# Designing a minibinder for an Arabidopsis Gnk2-homologous domain

The target is the Gnk2-homologous domain of putative cysteine-rich receptor-like protein kinase 31 from Arabidopsis thaliana.

Target sequence: LEPTHAVYNTMRFQGNLTAYTRTWDAFMNFMFTRVGQTRYLADISPRINQEPLSPDLIYALMQCIPGISSEDCETCLGKCVDDYQSCCNGFIGGVVNKPVCYFRWDGYKY

Starting binder, 64 residues: DIEVYRILQILRDRETGTRYYFTDKGILAIDPDGTSKFEPLSPAELRRELERFRGNPDKFEIVQ

Structure prediction before any mutation:
Amino acid sequence: LEPTHAVYNTMRFQGNLTAYTRTWDAFMNFMFTRVGQTRYLADISPRINQEPLSPDLIYALMQCIPGISSEDCETCLGKCVDDYQSCCNGFIGGVVNKPVCYFRWDGYKY
Amino acid sequence: DIEVYRILQILRDRETGTRYYFTDKGILAIDPDGTSKFEPLSPAELRRELERFRGNPDKFEIVQ
Repeated sequence: LEPTHAVYNTMRFQGNLTAYTRTWDAFMNFMFTRVGQTRYLADISPRINQEPLSPDLIYALMQCIPGISSEDCETCLGKCVDDYQSCCNGFIGGVVNKPVCYFRWDGYKY
Repeated sequence: DIEVYRILQILRDRETGTRYYFTDKGILAIDPDGTSKFEPLSPAELRRELERFRGNPDKFEIVQ
């Protein structure tokens, strides 16, 4: 099987890490409750509640390839976010890529 | 197993939407439908490929 590839931006979030983590956790829960229905979800977190200066948002995308079940899609994406916690926690952007799904996060929209 | 690489630059093909993550060990390409391919490359090969992409800004947009 193809390995998981995690690629990350080497810059960490420079603001209040507790606020970042709180926002991240809530945002991931929100996305997981919805992504199984669509197999594709791109969304923007609430503002990380400290300074209104850019970048204070998390831009995230979750996507599964066509043809897998909703259950398999959710399982794969859940593993992606778990892998983020082990390799890449706190970096402002990156991708966790698996054969049937991927999770992307960024500090900027593009 | 998880292969972890750091991003050097991200470019996007303006026509297809494919995102290219240039990393310290190769290029991860992800198409808009989510299909992907990782091509391991040496440092010299990476430098040459990055120069080639950067040299064609009409086709490749620098994302990060």

Nothing here is measured in a lab: every structure and every outcome is a computational prediction.

## The first strand and the face of the sheet

The binder with Glu3Ala and Ile7Val is predicted to fall far short of the starting design, our first template. In the template, both residues form backbone hydrogen bonds with a target strand: Glu3 with Thr4 and Ala6, and Ile7 with Tyr8. Both substitutions trim side chains that rest on the target, but the candidate has no reliable bound structure, and their effects cannot be separated.

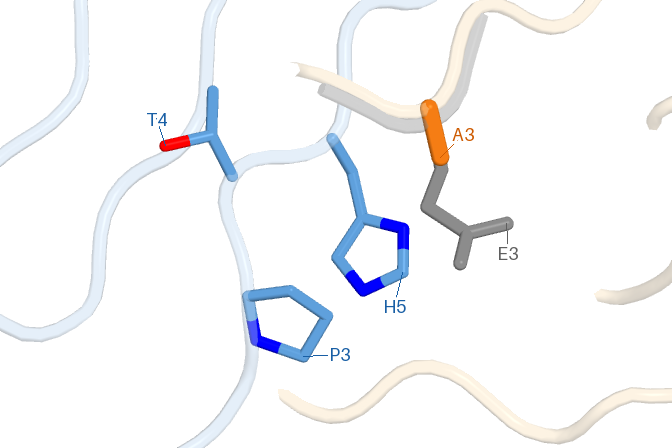
Glu3Ala beside target Pro3, Thr4 and His5, with the old side chain in gray, the new one in orange and target residues in blue. Here and below, any dashes link polar atoms that lie close in one sampled model; only those that persist from model to model count as bonds in the text.

Applied to the template, Ile30Gln is predicted to be highly detrimental to binding. Ile30, on the binder's fourth strand, lies against target Val95 and Tyr102. Glutamine brings a polar amide to this largely hydrophobic patch, which may be why no convincing complex emerges.

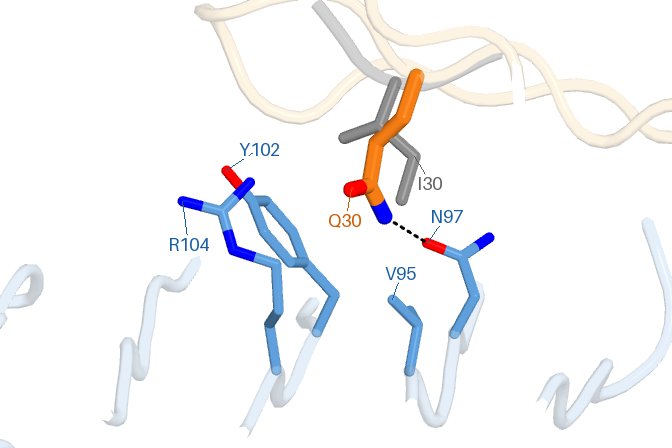
Ile30Gln near target Val95, Asn97, Tyr102 and Arg104.

For Asp1Glu together with Ile30Gln, the computed call is far worse. Binder Asp1 bonds to target Thr4 through its backbone, which glutamate could also do in principle. The candidate's placement is uncertain, but Ile30Gln has already produced a large loss without help.

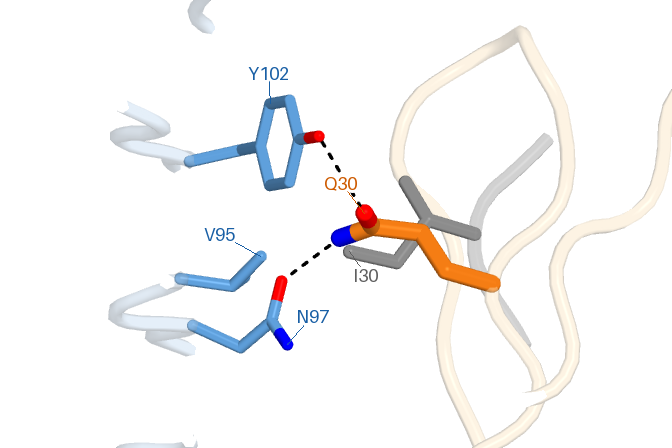
Ile30Gln in the double substitution, near target Val95, Asn97 and Tyr102.

The candidate with Arg19His and Val63Lys is judged worse than the template in predicted binding. Arg19, on the binder's third strand, sits against the like-charged target Arg104, which histidine only grazes. On the sixth strand, Lys63 adds a hydrogen bond to the backbone of target Tyr110, where valine had no lasting contact.

Elsewhere, binder Tyr21 gains a hydrogen bond to target Arg104 but leaves target Val7, binder Asp33 meets target Pro66, and binder Val4 loses target Cys87. The lost hydrophobic packing may outweigh the gains, though these mixed changes offer no clear explanation.

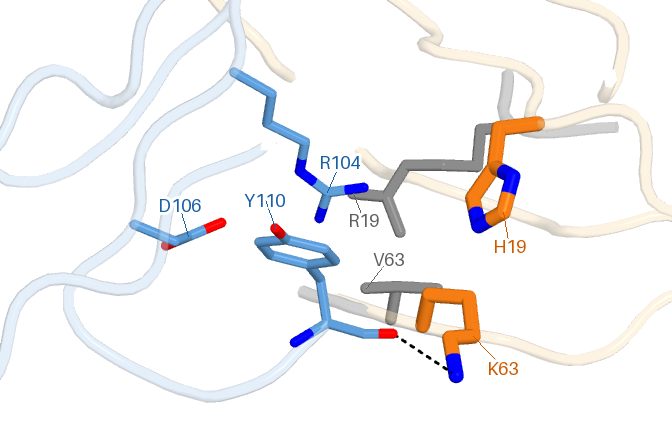
Arg19His and Val63Lys with target Arg104, Asp106 and Tyr110.

In the prediction, Leu28Asp with Asp33Tyr appears to compromise binding severely. Leu28, on the binder's fourth strand, covers target Val7 and Asn97, while loop residue Asp33 bonds through its backbone to target Gln63. Burying a carboxylate beside valine is probably costly, but with no dependable structure, the bulky tyrosine remains a suspect too.

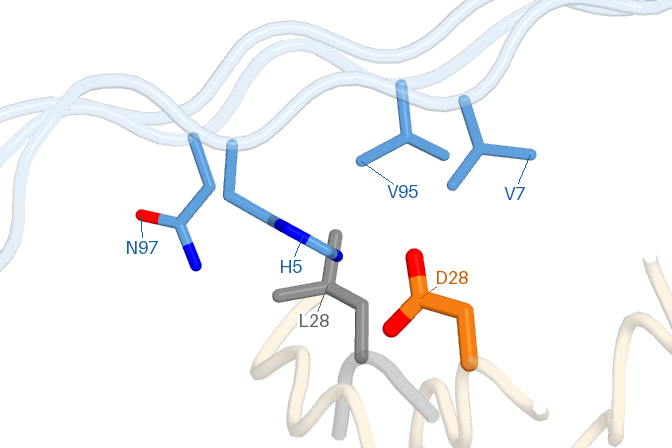
Leu28Asp near target His5, Val7, Val95 and Asn97.

## The loops and their neighbours

Against the template, the Ile7Val candidate loses heavily on predicted affinity. Ile7 sits in the loop after the binder's first strand, nestled against target Val7 and Tyr8. Valine is just one carbon smaller, yet the binder no longer finds a well-defined position, suggesting that isoleucine's full reach matters. This substitution could account for the first candidate's loss, leaving the effect of Glu3Ala unknown.

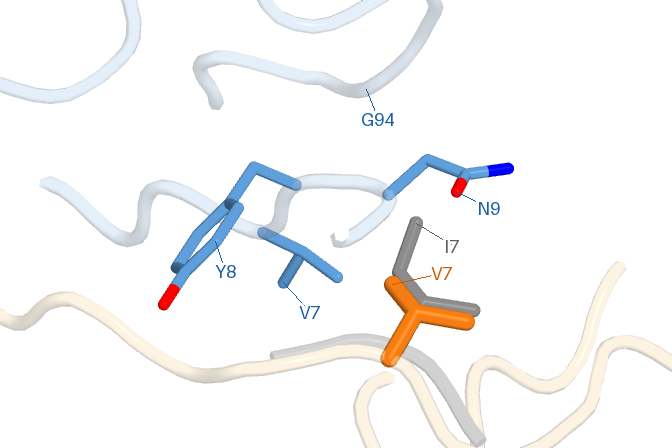
Ile7Val beside target Val7, Tyr8, Asn9 and Gly94.

The binder with Gly34Asn is expected to underperform the template. Gly34, at the start of the binder's fifth strand, only brushes target Gln63, Ile65 and Tyr102, and the asparagine's contacts cannot be assigned reliably. Glycine may suit this spot because it takes little room and allows backbone angles that strain most residues.

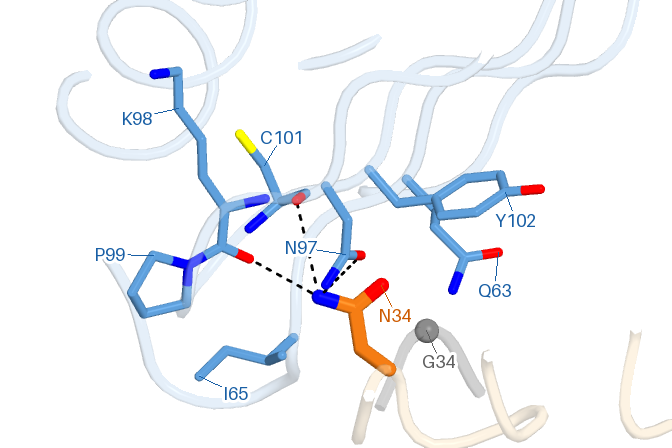
Gly34Asn among target residues including Gln63, Ile65, Asn97 and Tyr102.

Arg6Met combined with Ile7Asp is predicted to be very harmful to binding. Binder Arg6 lies along target Tyr8 and Thr10, next to the hydrophobic contact made by Ile7. Aspartate is both shorter than isoleucine and charged, so it plausibly spoils that contact. No trustworthy complex is available, and methionine's share is unknown.

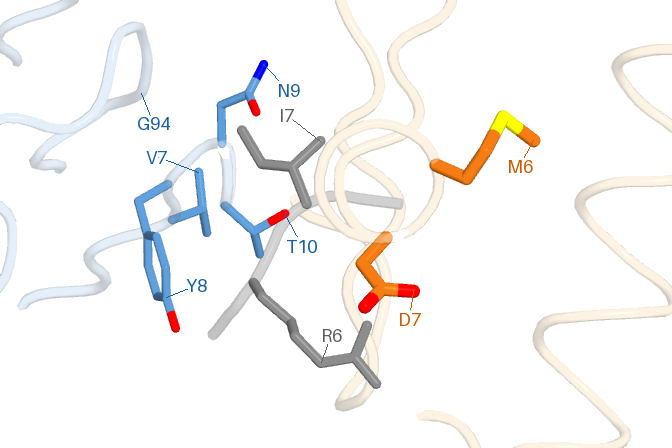
Arg6Met and Ile7Asp laid onto the template's pose, near target Val7, Tyr8 and Thr10.

For Pro32Asn, the prediction comes out far worse. In the template, this binder loop residue makes a backbone hydrogen bond to target Gln63. Asparagine has the same carbonyl to offer, yet the candidate has no settled placement. Proline's ring may hold the loop in a shape that fits the target.

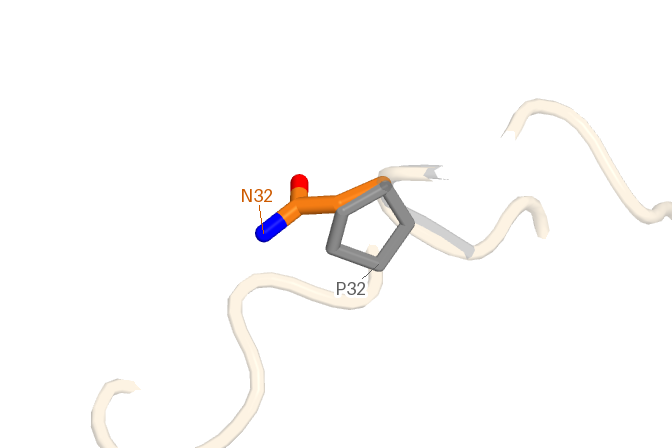
Pro32Asn laid onto the template's pose, with no target residue close enough to be drawn.

## Along the paired strands

Compared with the template, the Glu3Asp candidate's computed binding is judged much worse. Besides pairing through its backbone, binder Glu3 leans on target Pro3 and His5. Aspartate keeps the charge but is one methylene shorter and generally less comfortable in a strand. Either difference could explain why the complex becomes uncertain.

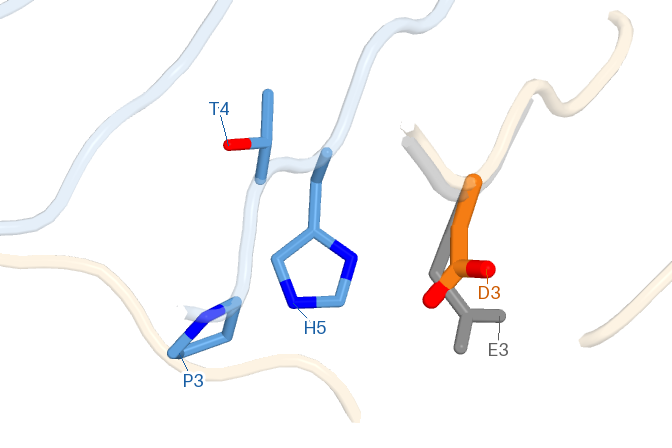
Glu3Asp beside target Pro3, Thr4 and His5.

As modelled, Glu3His with Tyr5Ser appears to boost binding greatly. Binder His3 keeps the packing against target Pro3 and His5 and the backbone bonds to Thr4 and Ala6. Binder Ser5 keeps its backbone bonds to target Ala6 and Tyr8 but gives up tyrosine's contact with His5 and Val7.

Further off, binder Asp33 and Thr35 settle against target Pro66 and Ile65 respectively, while binder Val4 loses target Cys87. These contacts do not readily explain so large a gain or say which substitution drives it. Both are carried into the new template.

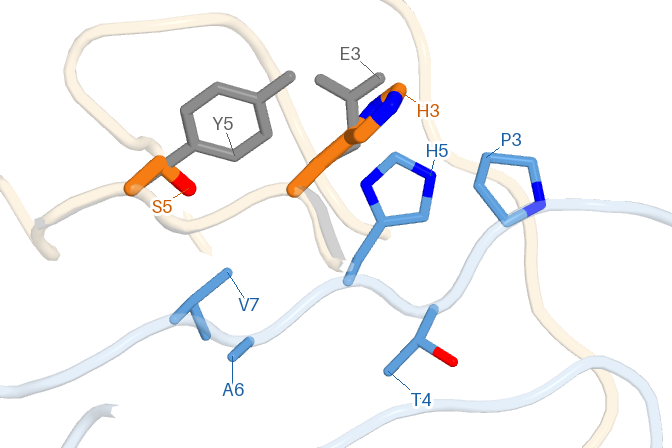
Glu3His and Tyr5Ser along the target stretch from Pro3 to Val7.

Against this template, the candidate with Asp1Ser and Ile2Met wins on predicted affinity. Binder Asp1 by now only skims target Pro3 and Thr4, whereas Ser1 restores the backbone bond to Thr4. Met2 keeps isoleucine's contacts with target Thr4 and Asp83 and adds Ala6 and Cys87, and binder Val4 regains Cys87 too.

A long, flexible methionine seems suited to the space between the target's strand and helix, although neither substitution is tested alone. Both join the template.

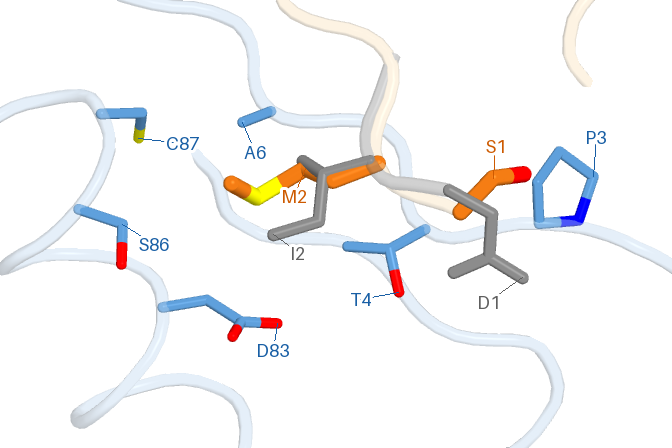
Asp1Ser and Ile2Met with target Pro3, Thr4, Ala6, Asp83, Ser86 and Cys87.

## Around the first and fifth strands

The binder with Arg6Asn and Ser36Pro is predicted to trail the template by a wide margin. Binder Arg6 rests on target Tyr8 and Thr10, and Ser36, on the fifth strand, hydrogen bonds to target Asn97. Proline removes that hydroxyl and tends to disrupt strands, while asparagine lacks arginine's reach. Either could be responsible, and the modelled complex is too doubtful to tell.

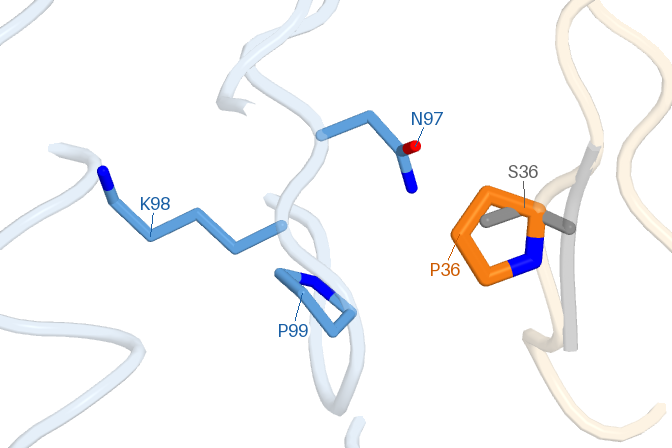
Ser36Pro laid onto the template's pose, near target Asn97, Lys98 and Pro99.

Introduced into the template, Asp33Leu is predicted to be detrimental to binding. Leucine still touches target Pro66, and its backbone bonds to target Gln63, but binder Thr35 comes away from target Ile65. The cause may be a small rearrangement of the loop, since aspartate often supports tight turns better than leucine does.

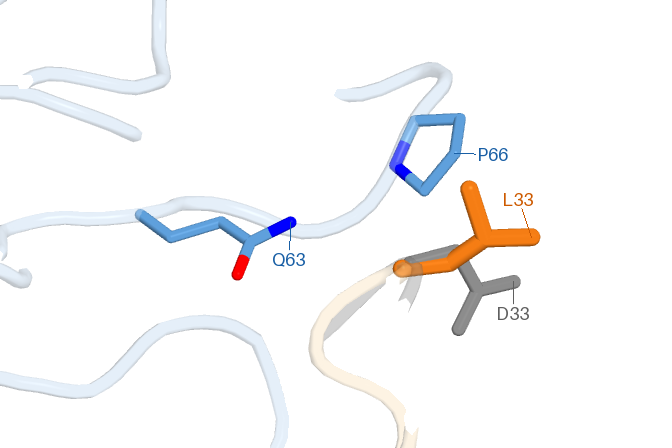
Asp33Leu beside target Gln63 and Pro66.

For Ser5Tyr, the computed call is no real difference, and the template keeps serine. The restored tyrosine again lies on target His5 and Val7, with its backbone bonds unchanged. Binder Ser1 gains a backbone bond to target Glu2, while binder Met2 loses target Ala6.

Tyrosine's extra packing thus seems to bring little net benefit. The tie also points to Glu3His as the source of the earlier large gain, with the caveat that binder positions 1 and 2 have changed since.

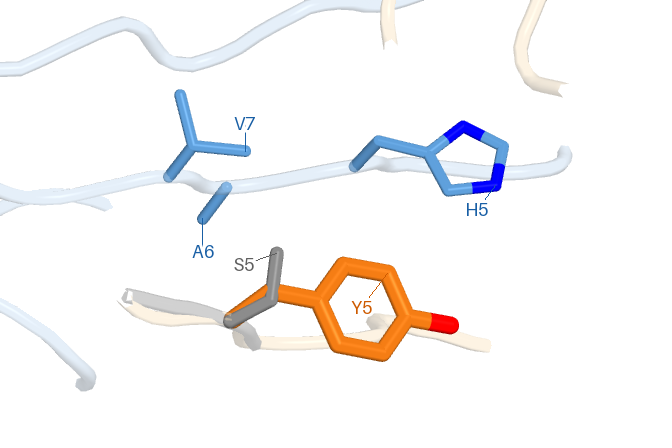
Ser5Tyr beside target His5, Ala6 and Val7.

## Across the third, fourth and fifth strands

Set against the template, the Arg19Ile candidate is judged better in predicted binding. Binder Arg19 held a positive charge close to target Arg104. Isoleucine removes that charge and sits against target Tyr110. Binder Ile10 and Tyr21 also close in on Tyr110, with Tyr21 adding a hydrogen bond to it.

Relief from repulsion may help, but histidine should have offered that too, and its candidate, which also carried Val63Lys, fared worse. The new hydrophobic cluster around the tyrosine ring is a likelier distinction. Ile19 enters the template.

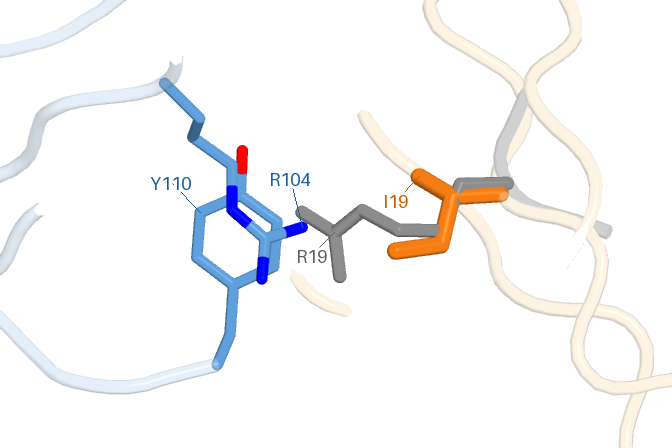
Arg19Ile with target Arg104 and Tyr110.

Against the updated template, the Gly34Ser candidate loses badly on modelled affinity. Where glycine lightly touched target Gln63, Ile65 and Tyr102, serine meets Pro99 and Val100 and makes a backbone bond to Asn97. The binder as a whole shifts: its Ser1 now bonds to target Glu2 and Ala6, its Met2 leaves target Thr4 and Asp83, and its His3 loses the backbone bond to Thr4.

The new contacts therefore come with a disturbed strand pairing. As asparagine also lost here, the original fit probably depends on glycine's small size or backbone freedom.

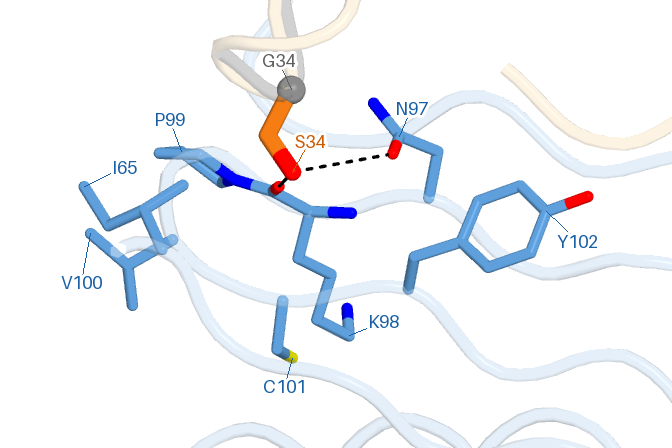
Gly34Ser, with the old binder laid onto the new pose, near target Ile65, Asn97, Pro99, Val100 and Tyr102.

The binder with Leu28Gln and Ser36Lys is expected to bind far less well than the template. Glutamine puts a polar group where binder Leu28 covered target Val7 and Asn97, and lysine puts a long, charged chain where Ser36 hydrogen bonded to that same asparagine. Both are plausible misfits, but no credible complex is found and neither substitution is isolated.

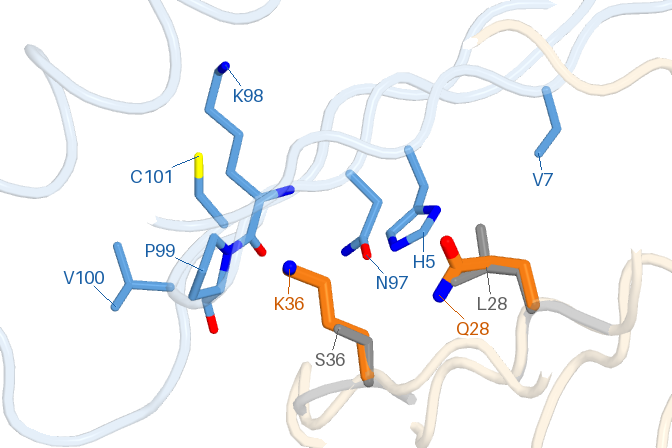
Leu28Gln and Ser36Lys laid onto the template's pose, near target His5, Val7, Asn97 and Lys98.

## The whole interface

The best design carries Asp1Ser, Ile2Met, Glu3His, Tyr5Ser and Arg19Ile. Its predicted binding is far better than that of the starting design, and its interface is modelled with confidence.

Final binder: SMHVSRILQILRDRETGTIYYFTDKGILAIDPDGTSKFEPLSPAELRRELERFRGNPDKFEIVQ

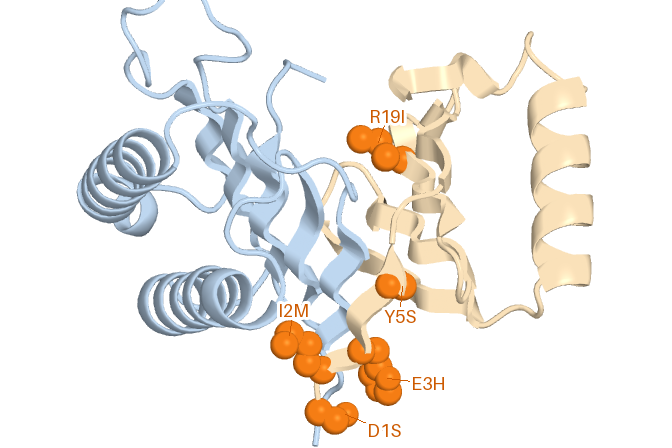
The final complex, with the target in pale blue, the binder in pale orange and the side chains that differ from the start as orange spheres.

The predictions favor a binder whose first seven residues run alongside target Thr4 to Tyr8, paired backbone to backbone. Along this stretch they prefer serine at position 1 together with a long hydrophobic methionine at 2, reaching target Asp83 and Cys87. Histidine is the likely best choice among those tried at 3, position 5 accepts serine or tyrosine, and position 7 calls for a full-sized isoleucine against target Val7 and Tyr8.

Across the binder's sheet, they favor hydrophobic side chains: Ile10, Ile19 and Tyr21 around target Tyr110, Ile30 on target Tyr102, and probably Leu28 on target Val7. Near target Gln63 to Pro66, they favor keeping the binder's Pro32, Asp33 and Gly34. A small hydrogen-bonding serine at 36, facing target Asn97, also looks worth keeping, though it, Arg6 and Leu28 are only ever changed alongside another residue.

The predictions argue against aspartate at binder position 3, a shorter side chain at 7, a polar one at 30 and replacing the glycine at 34. At position 19, they prefer a hydrophobic partner for target Tyr110 to a positive charge beside target Arg104.